Researcher: The target is ribosomal protein uL23 from Brevibacillus brevis: MKSLHDVLKRPVITERTTDMMAEKKYVFEVPLKANKTEIKQAVEKVFGVKVEAVNTVRVPAKPKRYGKYSGYTSEWKKAIVKLTDDSKELAFYEGV

The starting design is an antibody Fv: VH: EVQLVQSGAEVKKPGESLKISCKGSGYSFTFYSIGWVRQMPGKGLEWMGMIRPKNSKTYYSEKFKVQVTISADKSISTAYLQWSSLKASDTAMYYCARLNYKQMGTMDYWGQGTLVTVSS VL: DIVMTQTPLSLSVTPGQPASISCRSSQSLQLFKPIYPLHWYLQKPGQSPQLLIYEASNRFSGVPDRFSGSGSGTDFTLKISRVEAEDVGVYYCMQSVKSPRTFGQGTKVEIK

How does it sit?

Modeller: All structures and outcomes here are computed, not measured. H: and L: mark the heavy and light chains, each numbered sequentially; unprefixed residues are the target's.

In CDR-L1, L:F32 nestles among L8, K9, R10, P11, F28, F47 and F92. In CDR-H3, H:M104 lies against P11 and F92, and H:Y101 against I13 and V96. Around them, basic side chains pair with D6, D19, E89 and E94.

Researcher: L:P34 has no stable contact. Is L:P34Y positive, negative or null for affinity?

Modeller: Positive, the prediction says, so it is carried forward. The tyrosine only grazes K9, which explains little; replacing proline may let the backbone settle better.

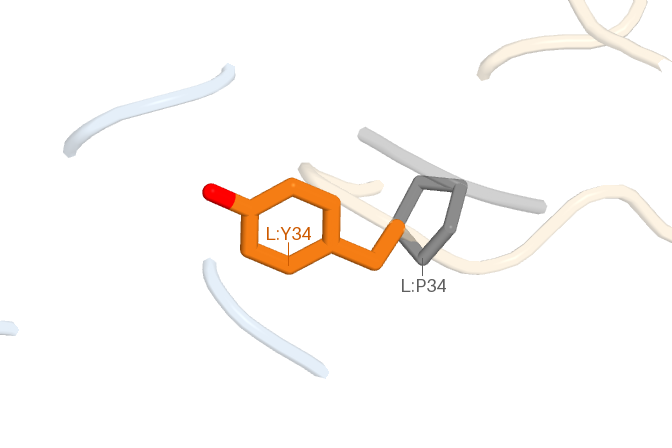
L:P34Y, old side chain gray and new orange, with no target residue (otherwise blue) near enough to draw. Dashes in these pictures mark polar contacts in a single prediction; the discussion ignores those that don't recur across predictions.

Researcher: H:F31 touches E15, and L:F32 fills its pocket. Is H:F31M/L:F32Y likely to hurt?

Modeller: Yes, predicted binding falls sharply. Methionine still touches E15, but tyrosine keeps only L8, hydrogen-bonding to its backbone, and the pose shifts. The largely nonpolar pocket probably accommodates a hydroxyl poorly.

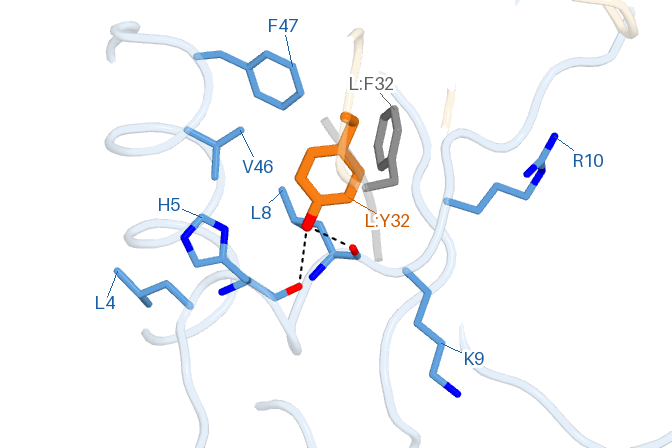
L:F32Y with target L8, K9, R10 and F47.

Researcher: H:Y101 touches I13 and V96, while L:R101 now lacks a steady partner. Would binding suffer with H:Y101L/L:R101F?

Modeller: No, it is expected to hold steady. Leucine adds M21, F92 and Y93, and phenylalanine meets G95, apparently without net benefit. Only improvements are kept, so both are dropped.

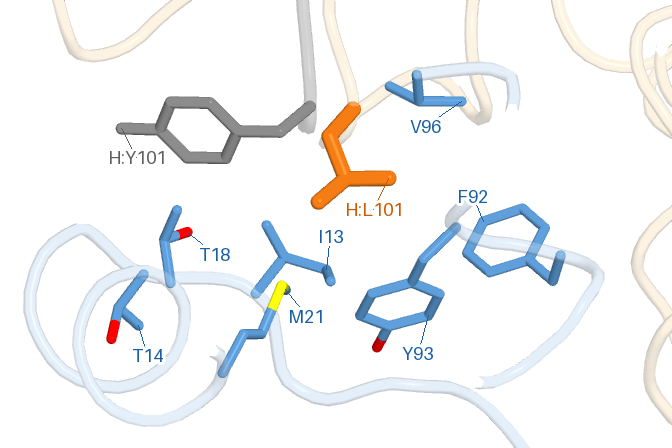
H:Y101L with target I13, M21, F92, Y93 and V96.

Researcher: L:K33 touches H5, pairs with D6 and bonds to L8's backbone. Is binding lost with H:Y101L/L:K33D?

Modeller: No, it's preserved in the model. Leucine repeats its contacts. Aspartate puts a like charge near D6 but makes backbone hydrogen bonds with H5 and L8, so backbone may matter more than charge here.

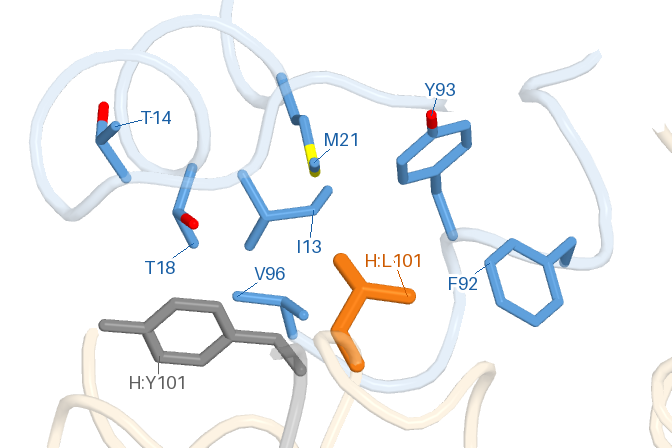
H:Y101L amid target I13, T14, T18, M21 and Y93.

Researcher: Does H:Y101L/L:F32D, replacing the rings against I13 and in the F47 pocket, strengthen, weaken or preserve binding?

Modeller: It greatly weakens predicted binding. The antibody cannot be placed reliably, leaving no contacts to interpret. Since the leucine is tolerated in two other variants, the cost of burying aspartate is the likelier cause.

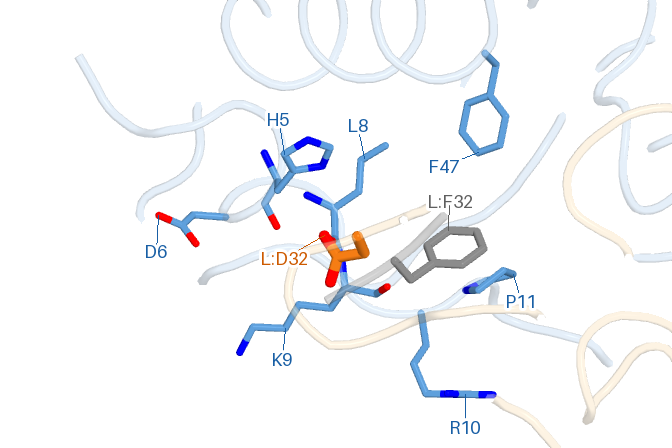
L:F32D with target L8, K9, P11 and F47.

Researcher: H:F31 rests on E15, and L:Q30 on H5. What is your verdict on H:F31I/L:Q30R?

Modeller: Favourable; modelled binding rises, and both are kept. Each retains its partner, while arginine takes over the D6 salt bridge from L:K33, which gains a backbone bond to H5. Either substitution could be responsible.

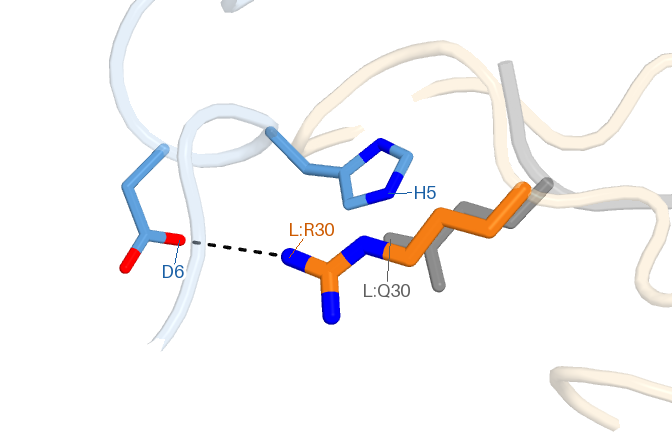
L:Q30R with target H5 and D6.

Researcher: H:G105 skims G95, and L:F32 still occupies the pocket. How do you rate H:G105L/L:F32S?

Modeller: Strongly negative for predicted affinity. Leucine reaches F92, Y93, E94 and V96, but serine holds only L8 and K9. The added packing probably cannot make up for the missing ring.

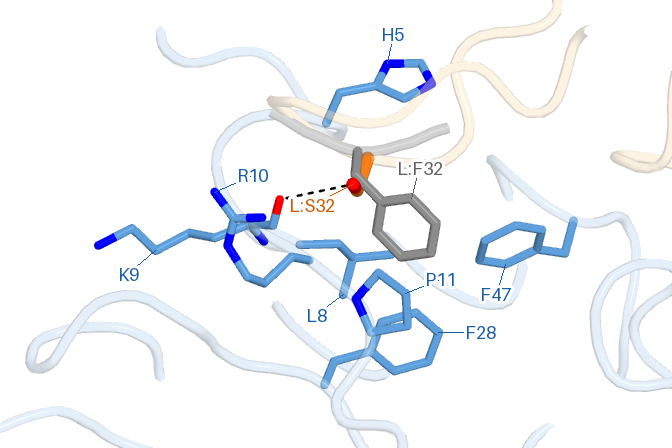
L:F32S with target L8, K9, P11, F28 and F47.

Researcher: H:L99 lies against G95, and L:R30 engages H5 and D6. Would H:L99R/L:R30L hurt?

Modeller: Yes, it is predicted to. H:R99 hydrogen-bonds to G95's backbone, but H:R52 loses its bond to Y93. L:L30 keeps H5 without the salt bridge. A bulky charge may disturb the target's C-terminal tail, though the effects aren't separated.

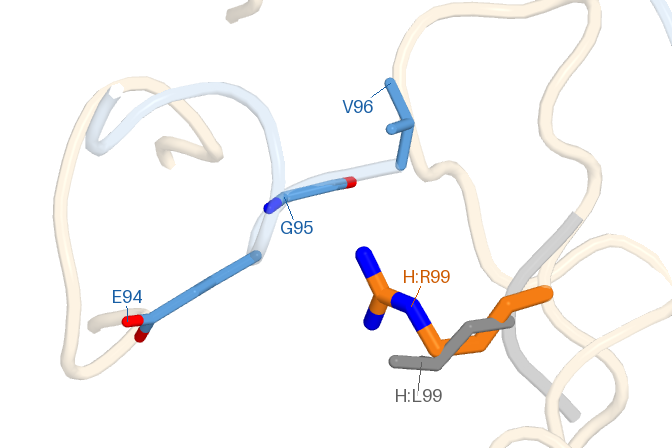
H:L99R with target E94, G95 and V96.

Researcher: L:R30Q/L:S96T changes that D6 partner and a serine grazing F92. Would binding suffer?

Modeller: No, computed binding holds steady. Glutamine keeps H5, and threonine likewise only brushes F92, suggesting the salt bridge is dispensable.

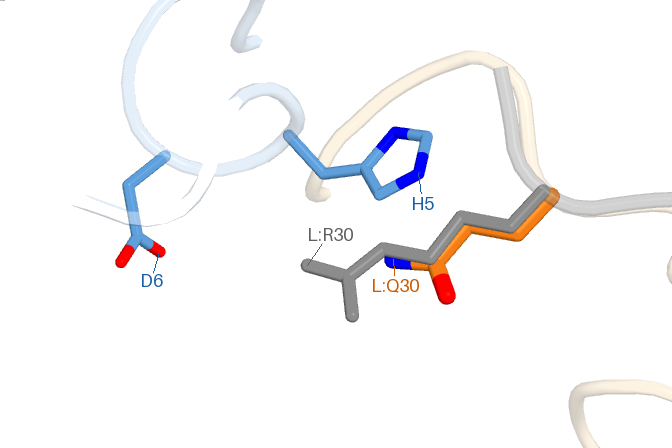
L:R30Q with target H5 and D6.

Researcher: Is binding lost with H:G105T, where glycine hardly reaches G95?

Modeller: No, it's predicted to be preserved. Threonine sits against G95 and V96, while H:Y101 loses T18, so gains and losses may cancel.

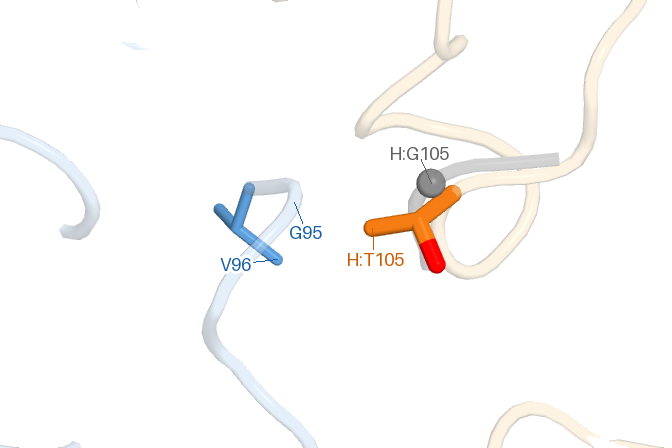
H:G105T with target G95 and V96.

Researcher: H:K57N/H:G105N replaces the lysine paired with E89 and that same glycine. What is your estimate?

Modeller: It preserves modelled binding. H:N57 gives up E89, H:N105 meets Y93, and H:R52 trades its tail hydrogen bonds for T18 contact and a D19 salt bridge, which may compensate.

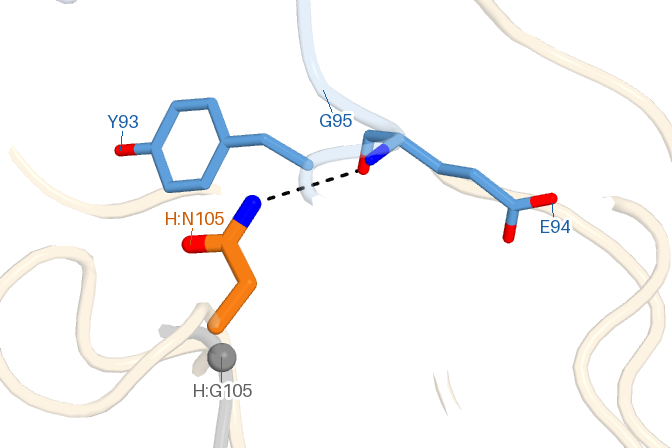
H:G105N with target Y93, E94 and G95.

Researcher: H:Y59 bonds to E89 and touches E94; H:Y101 now spans I13, T14, E15, T18 and V96. Your verdict on H:Y59R/H:Y101D?

Modeller: Unfavourable; predicted binding goes down. Arginine only skims E89, A91 and E94, and aspartate touches just Y93. Losing two broad aromatic surfaces probably outweighs a regained salt bridge between L:R101 and E94.

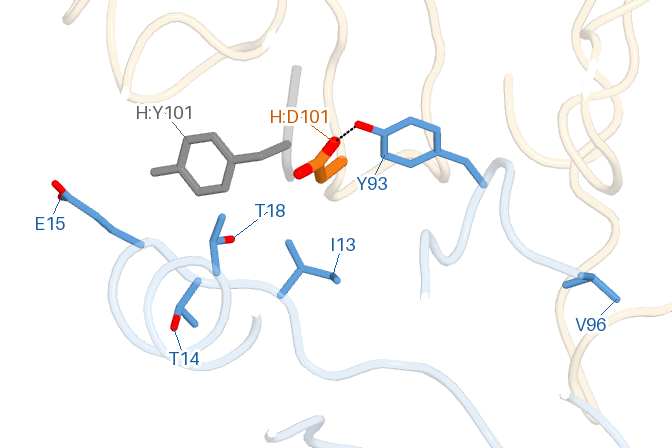
H:Y101D with target I13, E15, T18, Y93 and V96.

Researcher: H:R52 bonds to the backbone of Y93 and V96. L:Y34 now bonds to K9's backbone and leans on K9 and R10. Rate H:R52L/L:Y34N.

Modeller: Negative, by the prediction. Leucine finds no lasting contact, and asparagine scarcely reaches K9. Lost hydrogen bonds at either site could explain it.

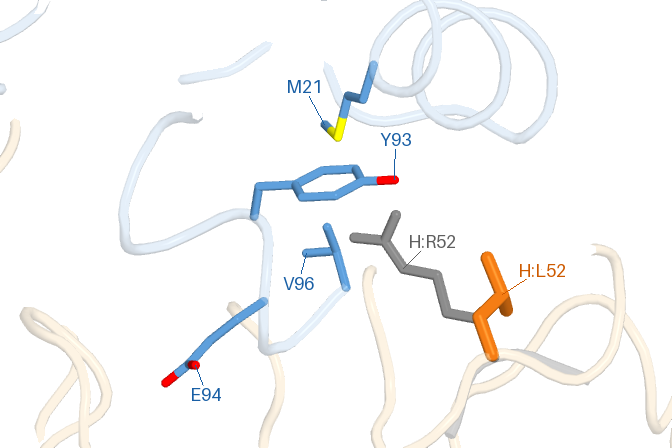
H:R52L with target M21, Y93, E94 and V96.

Researcher: L:R30 engages H5 and D6, while L:P37 has no steady partner. Is L:R30H/L:P37L likely to hurt?

Modeller: No, it is expected to help, and becomes the best design so far. Histidine keeps H5, and leucine reaches F92. That added hydrophobic packing is a plausible reason, though neither substitution is tested alone.

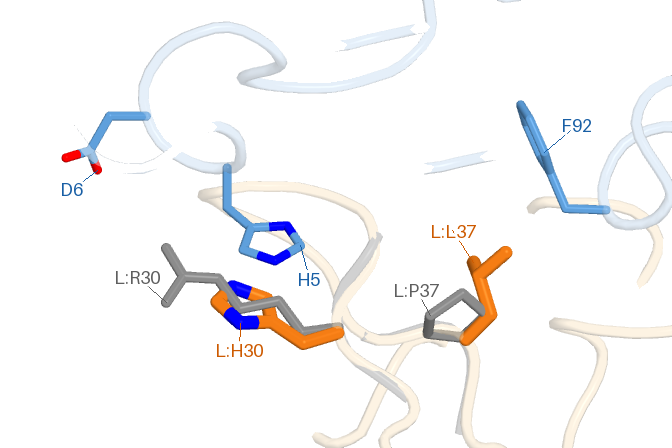
L:R30H/L:P37L with target H5, D6 and F92.

Researcher: H:Y101 still spans I13, T14, E15, T18 and V96. Would binding suffer with H:Y101L alone?

Modeller: Yes, modelled binding suffers. Leucine loses T14 and E15, and H:R52 loses a bond to E94. In the earlier neutral pairs, leucine reaches M21, F92 and Y93; here it doesn't, which may explain the difference.

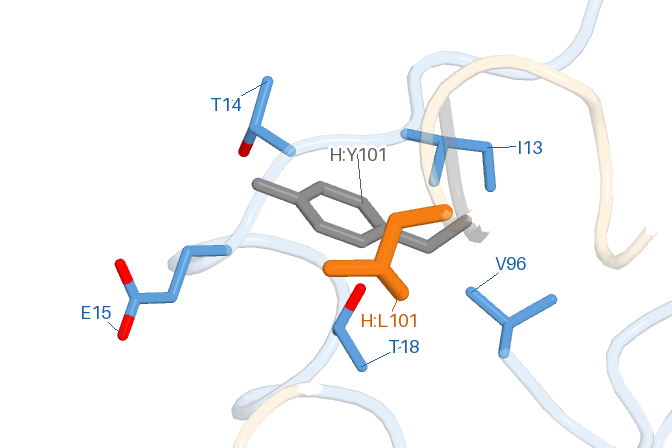
H:Y101L with target I13, T14, E15, T18 and V96.

Researcher: H:S33 brushes V96, and L:H30 rests on H5. Is binding lost with H:S33D/L:H30Q?

Modeller: Yes, predicted binding declines steeply. Aspartate bonds to Y93, but H:R52 loses two tail hydrogen bonds and H:L99 leaves G95. Glutamine keeps H5 and is tolerated earlier, so suspicion falls on the new charge beside the tail.

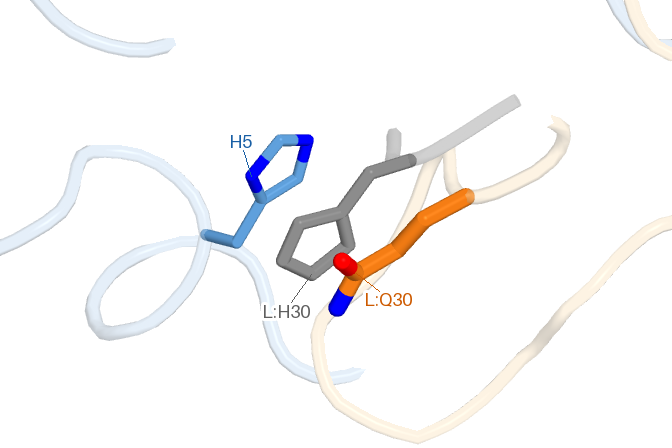
L:H30Q with target H5.

Researcher: L:V97 lightly touches A91 and F92, and L:R101 grazes G95. What verdict for L:V97L/L:R101F?

Modeller: Very unfavourable in the model. Leucine stays marginal and phenylalanine meets G95, but L:F32 loses K9, L:L37 loses F92 and L:S99 loses E94. The substituted residues' own contacts don't explain the drop; the light-chain loops may be displaced.

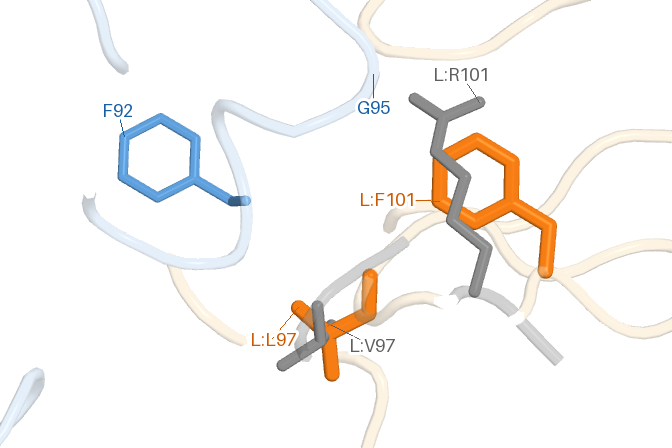
L:V97L/L:R101F with target F92 and G95.

Researcher: Which design is best overall?

Modeller: The one carrying H:F31I/L:Q30H/L:P34Y/L:P37L, with a confidently modelled interface and far better predicted binding than the start: VH: EVQLVQSGAEVKKPGESLKISCKGSGYSFTIYSIGWVRQMPGKGLEWMGMIRPKNSKTYYSEKFKVQVTISADKSISTAYLQWSSLKASDTAMYYCARLNYKQMGTMDYWGQGTLVTVSS VL: DIVMTQTPLSLSVTPGQPASISCRSSQSLHLFKYIYLLHWYLQKPGQSPQLLIYEASNRFSGVPDRFSGSGSGTDFTLKISRVEAEDVGVYYCMQSVKSPRTFGQGTKVEIK

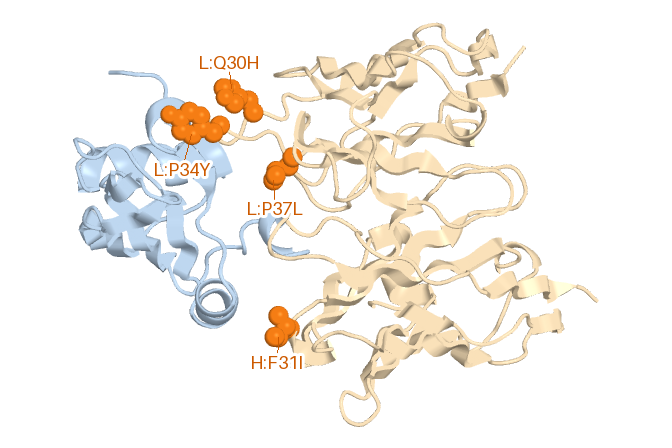
The final complex, target pale blue and binder pale orange, with side chains that differ from the start as orange spheres.

Researcher: What does this target want from a binder?

Modeller: Above all, the predictions favour phenylalanine at L:32, in the pocket lined by P11, F28, F47 and F92. Every variant with tyrosine, serine or aspartate there fares far worse, though each carries a second substitution. Nonpolar L:L31, L:L37 and H:M104 cover F92, while L:K33 and L:Y34 form backbone bonds around K9. L:30 accepts several side chains against H5 and needs no salt bridge.

On the heavy chain, they favour a broad tyrosine at H:101 across I13 to T18, another at H:59 beside E89 and E94, and arginine at H:52 to hydrogen-bond the tail's backbone. They argue against new charges at H:33 or H:99, and against changing L:V97 and L:R101 together to leucine and phenylalanine. Extra contacts, as at H:105, bring no predicted gain when existing ones are lost along the way.